Researcher: The target is an SH3b domain-containing protein from Betaproteobacteria.

Target sequence: MNWKNTTRQTLGTTVLCLAALAATAASAATQQMVSVKGSTLNMRSGPGTHTEVLWELKRGYPLKVLARKGRWLQVIDFEKDRGWVARSLTGSTPHHVVKSRVANMRSGPGTQHRIVGKVEYGEVLRTREKRADWVRVERDSGKIGWIAKRLLWGW

Starting minibinder: MKPGKEFTKEELEHDEIMSELDELSEELIDVREKNPGAPKELKELQEKINALLTKADPDGIKDKKELEETKEETKKLIEEYKKELEKAK

Predicted starting complex, target first:
Amino acid sequence: MNWKNTTRQTLGTTVLCLAALAATAASAATQQMVSVKGSTLNMRSGPGTHTEVLWELKRGYPLKVLARKGRWLQVIDFEKDRGWVARSLTGSTPHHVVKSRVANMRSGPGTQHRIVGKVEYGEVLRTREKRADWVRVERDSGKIGWIAKRLLWGW
Amino acid sequence: MKPGKEFTKEELEHDEIMSELDELSEELIDVREKNPGAPKELKELQEKINALLTKADPDGIKDKKELEETKEETKKLIEEYKKELEKAK
């Protein structure tokens, strides 16, 4: 098993743009954020385990809910990839993902605080506190620090 | 897992300016600590960098010119205070 990424199957990617025509009424759910509750979660091309797995998402990965069909959620991520995930494998624990190439983690909310770490694109971080333009986050290692909100996506 | 993003030339250039500003903000902390009663202009510049680094930018690189100007202003001011410190020895 390769822990690195199931690269998105190149042949299926182009078809996703065409499938975006499915109209689903998503009332209050269009503002809802969820995160991966277990160690992994498959993002699929449609609702149901018979559909193609597009991506395998890691613990805490944040997603915005677009629609619901039974036990499945249609979601979009920070890269604007859409897909379907099993609702029971999602939770409400706030998380952010780094959307910049790199982001400095600081000892406090502001550039007047020392840089204590560096995180990279796609790292998923537990949200601990939010202040105006800064988010206090926790890495899987347990290291805590502050990152500019502009560099993050999630809640 | 999803693969890493391939960044455009414009995104990489913006990231480099942002990275340089971050490094300069650290250097400002050092300069301010070495100058008790640190001049107002150093504090104001630190605050300007903070505002620029936190500014919302939904479409990407809109403030590149301002970032470059602030970067150059910061370098110049740091150098001036380093020269003042050397002369006082």

Modeller: Every structure and mutation effect here is inferred from computational prediction, not measured.

Researcher: Does changing the binder's glutamate 10 to isoleucine, aspartate 15 to serine and lysine 43 to glutamate strengthen binding?

Modeller: No, predicted binding gets much weaker, so the start remains the incumbent. Position 15 trades a salt bridge with target Arg101 for a hydrogen bond; the other two make no steady contact. Binder Ser25 loses its hydrogen bond to target Arg106, but contacts form elsewhere, leaving the drop's size unexplained.

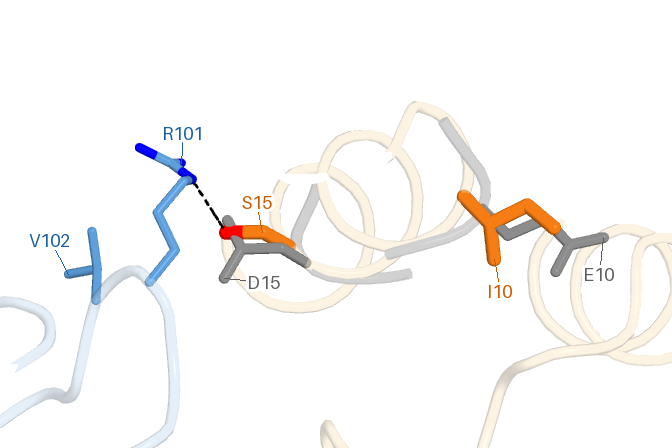
Aspartate 15 to serine and glutamate 10 to isoleucine, with old side chains gray, new ones orange, and target Arg101 and Val102 blue. Each close-up shows one of several predicted models, with close polar atoms joined by dashes; only those that persist from model to model count as bonds in the text.

Researcher: What consequence do glutamate 10 to isoleucine and asparagine 50 to aspartate have?

Modeller: Predicted binding becomes stronger, making this the incumbent. Ile10 stays off the interface. Asp50 keeps asparagine's hydrogen bond to the backbone of target Thr111 and adds one to its side chain, as does binder Gln46. A carboxylate plausibly suits that hydroxyl, though neither mutation is isolated.

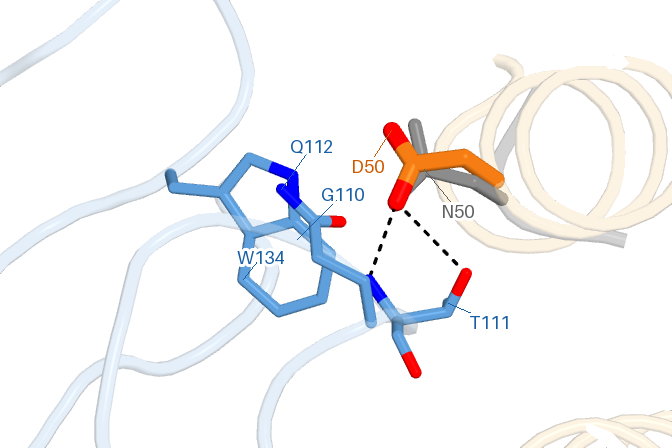
Asparagine 50 to aspartate, with target Thr111, Gln112 and Trp134.

Researcher: I'm considering ordering phenylalanine 7 to glutamine with aspartate 22 to tyrosine. Is it better or worse than the incumbent?

Modeller: Much worse in prediction, with no reliable placement on the target. The incumbent's Phe7 lies against target Ser100, Arg101 and Tyr121, while Asp22 hydrogen-bonds to target Asn104 and pairs with Arg106. Losing either the ring or the charge could be responsible.

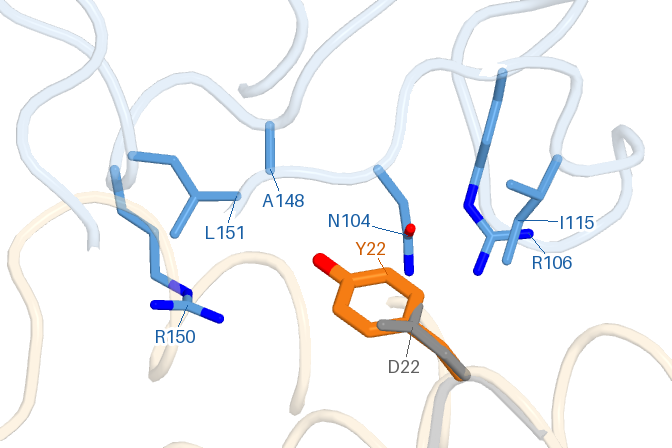
Aspartate 22 to tyrosine, laid onto the earlier pose, with target Asn104, Arg106 and Ile115.

Researcher: Do aspartate 30 to asparagine, isoleucine 49 to valine and leucine 53 to alanine strengthen binding?

Modeller: No, modelled binding weakens sharply. Position 30's salt bridge with target Arg114 becomes a hydrogen bond. Binder Ile49 and Leu53 both rest against target Thr111, whereas valine only grazes it and alanine loses touch. Reduced charge pairing and thinner packing may both matter.

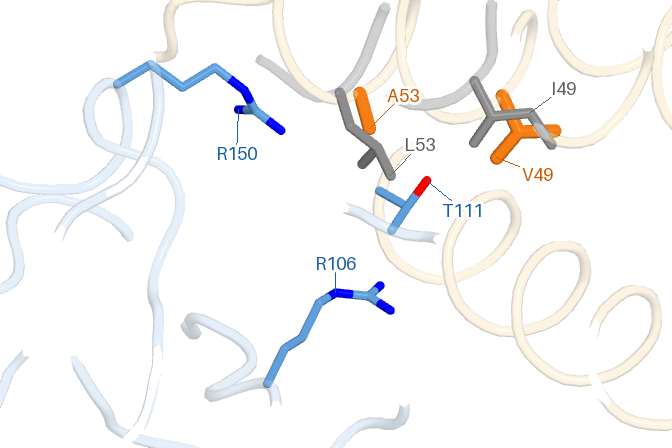
Leucine 53 to alanine and isoleucine 49 to valine, with target Arg106, Thr111 and Arg150.

Researcher: What follows from lysine 2 to arginine, glutamate 26 to leucine and aspartate 50 to tyrosine?

Modeller: Predicted binding becomes far weaker, and no trustworthy pose emerges. The incumbent's Lys2 forms salt bridges with target Asp77, Glu79 and Asp81. Its Glu26 engages target Arg114 and the Ile115 backbone, which leucine's side chain cannot do through polar bonds. Tyrosine may also be too bulky beside target Thr111.

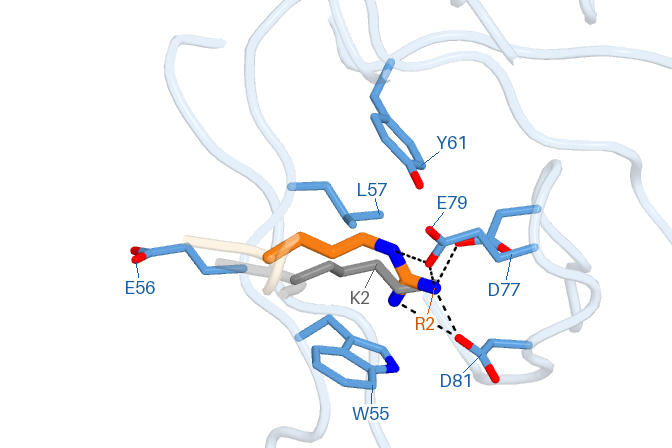
Lysine 2 to arginine, with target Trp55, Asp77, Glu79 and Asp81.

Researcher: Would leucine 12 to methionine, aspartate 22 to glutamate and leucine 53 to methionine bind better or worse?

Modeller: Far worse, by prediction; the binder finds no dependable position. Its Leu12 only brushes target Arg101, but Asp22 reaches Asn104 and Arg106, and Leu53 sits against Thr111. Glutamate preserves the charge, so length might matter at 22, although the methionines could equally be responsible.

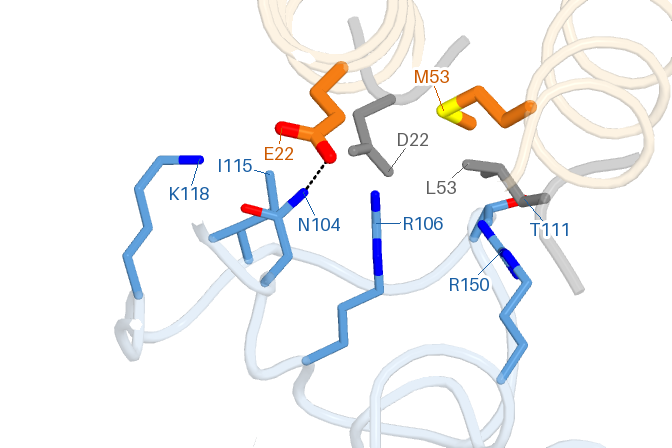
Aspartate 22 to glutamate and leucine 53 to methionine, with target Asn104, Arg106 and Thr111.

Researcher: Do proline 3 to lysine, glutamine 46 to glutamate and threonine 54 to alanine strengthen binding?

Modeller: No, computed binding falls steeply and the binder shifts. Position 3 leaves target Trp55, and 46 loses its hold on Thr111 and Gln112. Position 54 exchanges packing against target Asp133 and Trp134 for a backbone hydrogen bond to Arg150. Binder Asp22 switches from target Arg106 to Lys118. The new contacts apparently fail to compensate.

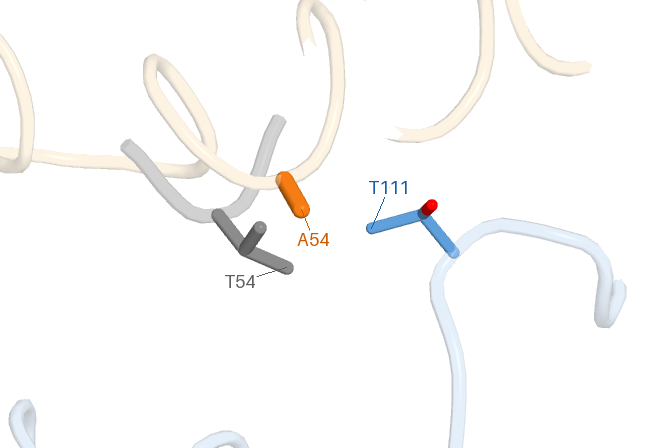
Threonine 54 to alanine near target Thr111, with the old binder laid onto the new pose.

Researcher: What do aspartate 15 to arginine, glutamate 26 to serine and glutamate 33 to lysine do?

Modeller: Predicted binding becomes much weaker, without a credible pose. The incumbent's Asp15 pairs with target Arg101, and Glu26 and Glu33 with Arg114. Removing these acids and putting positive charges opposite arginines probably replaces attraction with repulsion.

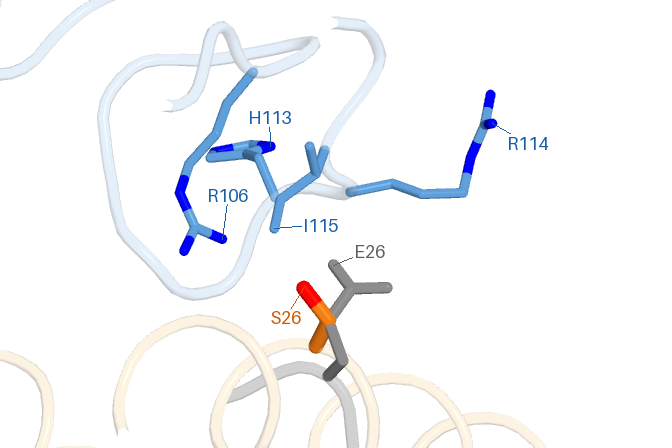
Glutamate 26 to serine, with target Arg106, Arg114 and Ile115.

Researcher: Is proline 3 to threonine, with phenylalanine 7 to glutamine and aspartate 50 to leucine, better or worse?

Modeller: Much worse in the model, which cannot place it with confidence. The mutations remove the binder's proline from target Trp55, its aromatic ring from Tyr121 and its hydrogen-bond acceptor from Thr111. Each is a plausible cost, but they can't be separated.

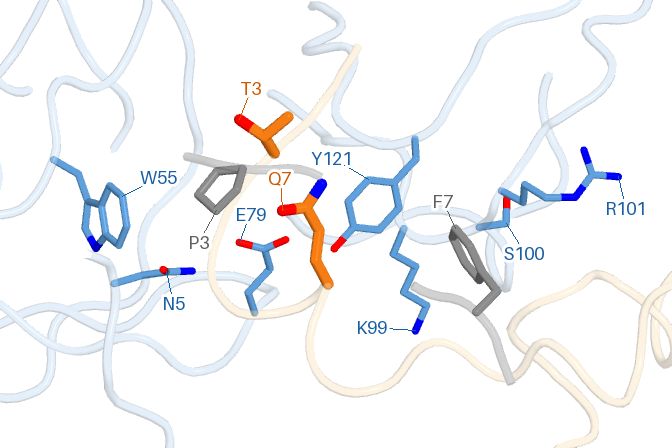
Phenylalanine 7 to glutamine and proline 3 to threonine, laid onto the earlier pose, with target Trp55, Arg101 and Tyr121.

Researcher: Do histidine 14 to alanine, lysine 43 to glutamate and leucine 45 to isoleucine strengthen binding?

Modeller: Yes, predicted binding strengthens, and all three join the incumbent. Binder His14 only skims target Arg150, and none of the replacements makes steady contact. Binder Pro58 takes over from Phe7 against target Ser100, and some other contacts disappear. The interface offers no clear explanation.

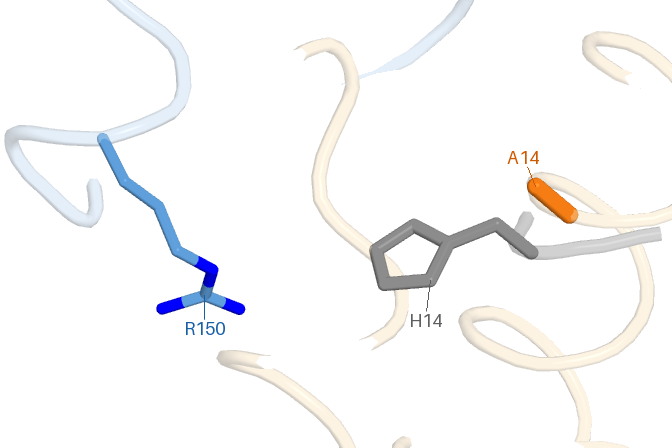
Histidine 14 to alanine, with target Arg150.

Researcher: What consequence do aspartate 15 to serine and glutamate 66 to lysine have?

Modeller: Essentially none; predicted binding is about unchanged, and the incumbent stays. Ser15 still lies against target Arg101, with a hydrogen bond replacing the salt bridge, while position 66 has no lasting contact. A small, neutral polar residue seems sufficient at 15.

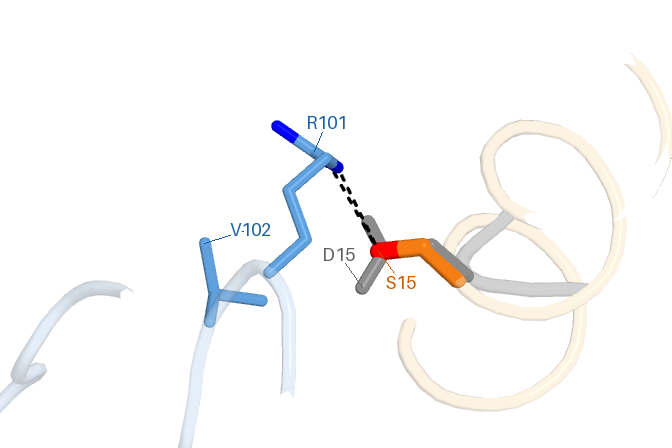
Aspartate 15 to serine, with target Arg101 and Val102.

Researcher: Would ordering isoleucine 29 to methionine with aspartate 59 to glutamate get me a better or worse binder?

Modeller: A far worse one, in prediction. Met29 still contacts target Gln112, His113 and Arg114, and Glu59 still pairs with Lys99. Elsewhere contacts come and go: binder Ser25 loses target Arg106, and Pro58 loses Leu151. Longer side chains might disturb the seating, but that is uncertain.

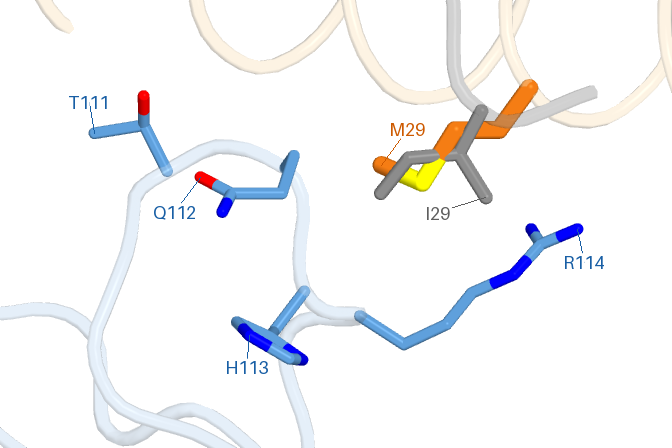
Isoleucine 29 to methionine, with target Gln112, His113 and Arg114.

Researcher: Do glycine 4 to aspartate, aspartate 15 to serine and alanine 88 to leucine strengthen binding?

Modeller: No, modelled binding stays about the same, and none is carried forward. Positions 4 and 88 make no steady contact, and Ser15 again hydrogen-bonds to target Arg101. Binder Met18 newly meets target Leu151, without evident benefit.

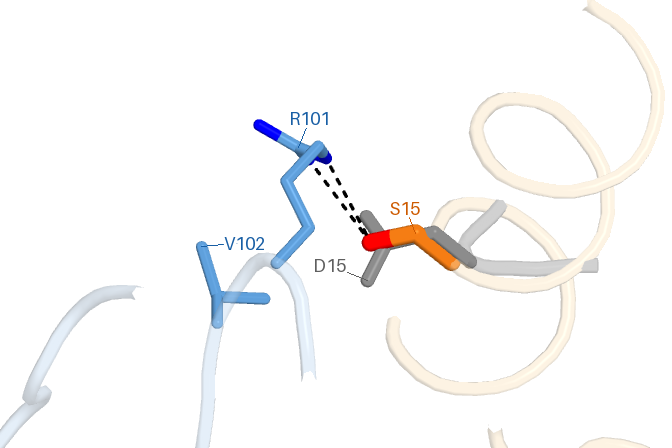
Aspartate 15 to serine, beside target Arg101 and Val102.

Researcher: What follows from aspartate 15 to serine, serine 19 to alanine and aspartate 57 to glycine?

Modeller: Predicted binding becomes stronger, and this is the new incumbent. Ser15 hydrogen-bonds to target Arg101, position 19 stays out of contact, and Gly57 gives up aspartate's packing against Arg150. Binder Pro58 now reaches target Lys99, while Asp59 loses its salt bridge there. Glycine may let the loop settle and alanine may favor the helix, but neither is isolated.

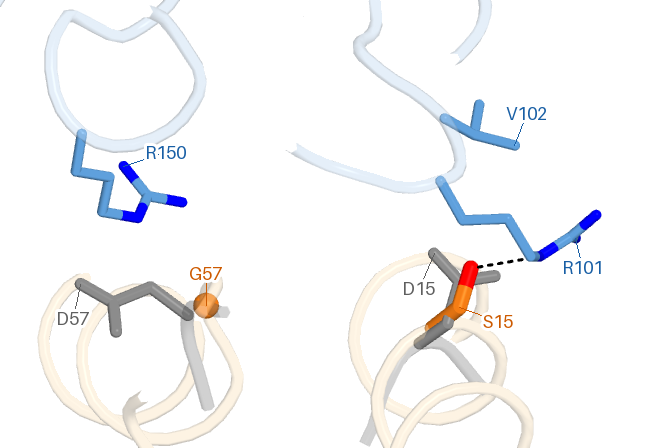
Aspartate 15 to serine and aspartate 57 to glycine, with target Arg101, Val102 and Arg150.

Researcher: Is lysine 2 to arginine with serine 15 to arginine better or worse?

Modeller: Much worse, with no convincing predicted pose. The incumbent's Lys2 lies against target Trp55 and Leu57 among acidic side chains, where arginine's broader tip may fit poorly. Arg15 would face target Arg101, like charge against like. Both arginines appear in earlier unfavorable designs, but never alone.

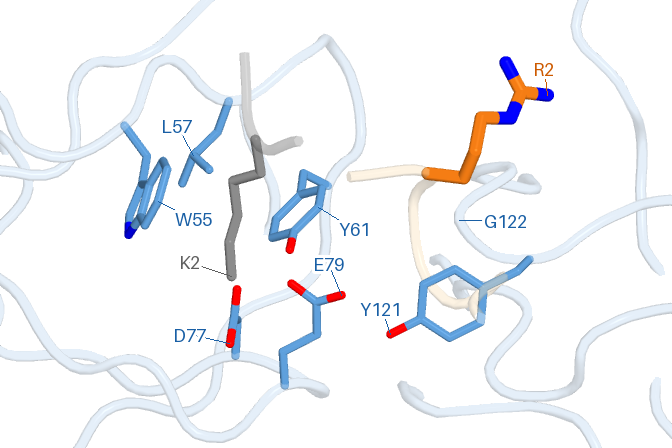
Lysine 2 to arginine, laid onto the earlier pose, with target Trp55, Leu57, Asp77 and Glu79.

Researcher: Do phenylalanine 7 to valine, glutamate 26 to aspartate and proline 58 to aspartate strengthen binding?

Modeller: No, predicted binding weakens greatly, and the pose is unresolved. Valine offers less surface than Phe7 to target Arg101 and Tyr121. Aspartate may fall short of the target Ile115 backbone that Glu26 reaches. Replacing Pro58 removes a rigid ring from target Lys99, Ser100 and Leu151. Any of these could contribute.

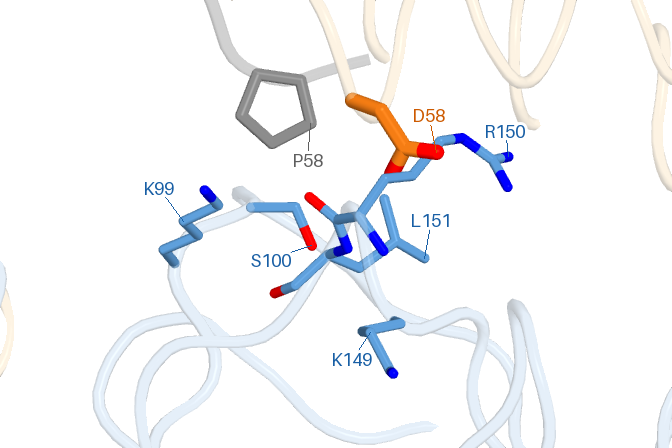
Proline 58 to aspartate, laid onto the earlier pose, with target Lys99, Ser100 and Leu151.

Researcher: Which design is best overall?

Modeller: The incumbent, which carries Ile10, Ala14, Ser15, Ala19, Glu43, Ile45, Asp50 and Gly57. It has a confidently modelled interface and far better predicted binding than the start. It even includes all the first design's mutations, suggesting that their effect depends on context.

Its sequence is: MKPGKEFTKIELEASEIMAELDELSEELIDVREKNPGAPKELEEIQEKIDALLTKAGPDGIKDKKELEETKEETKKLIEEYKKELEKAK

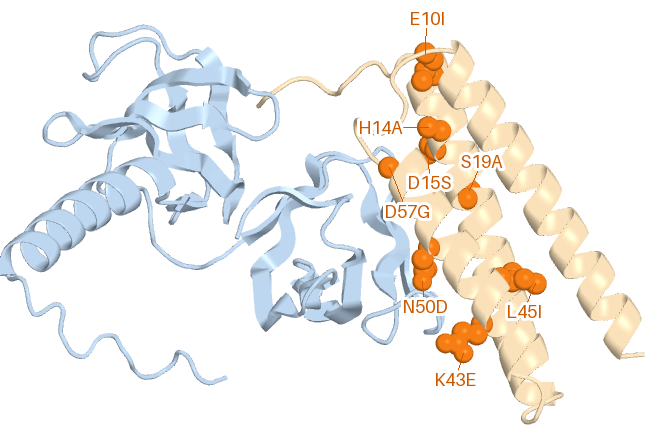
The whole final complex, with the target pale blue, the binder pale orange and side chains differing from the start as orange spheres.

Researcher: What does this target want from a binder?

Modeller: The predictions favor lysine at binder position 2 for the target's Asp77, Glu79 and Asp81, proline at 3 against Trp55, and an aromatic ring at 7 against Arg101 and Tyr121.

Along the first helix, they favor serine or aspartate at 15 for target Arg101, Asp22 and Ser25 for Arg106, and Glu26 for the Ile115 backbone. Binder Ile29 supplies packing beside target Arg114, with acids at 30 and 33 pairing with its charge. Further along, they favor hydrogen bonding from binder Gln46 and Asp50 to target Thr111, Leu53 and Thr54 beside Arg150, and Pro58 against Lys99, Ser100 and Leu151.

They disfavor positive charges facing the target's arginines, loss of the packing rings, and even conservative changes of length at close contacts. Because every design combines mutations, these preferences remain inferences about individual positions.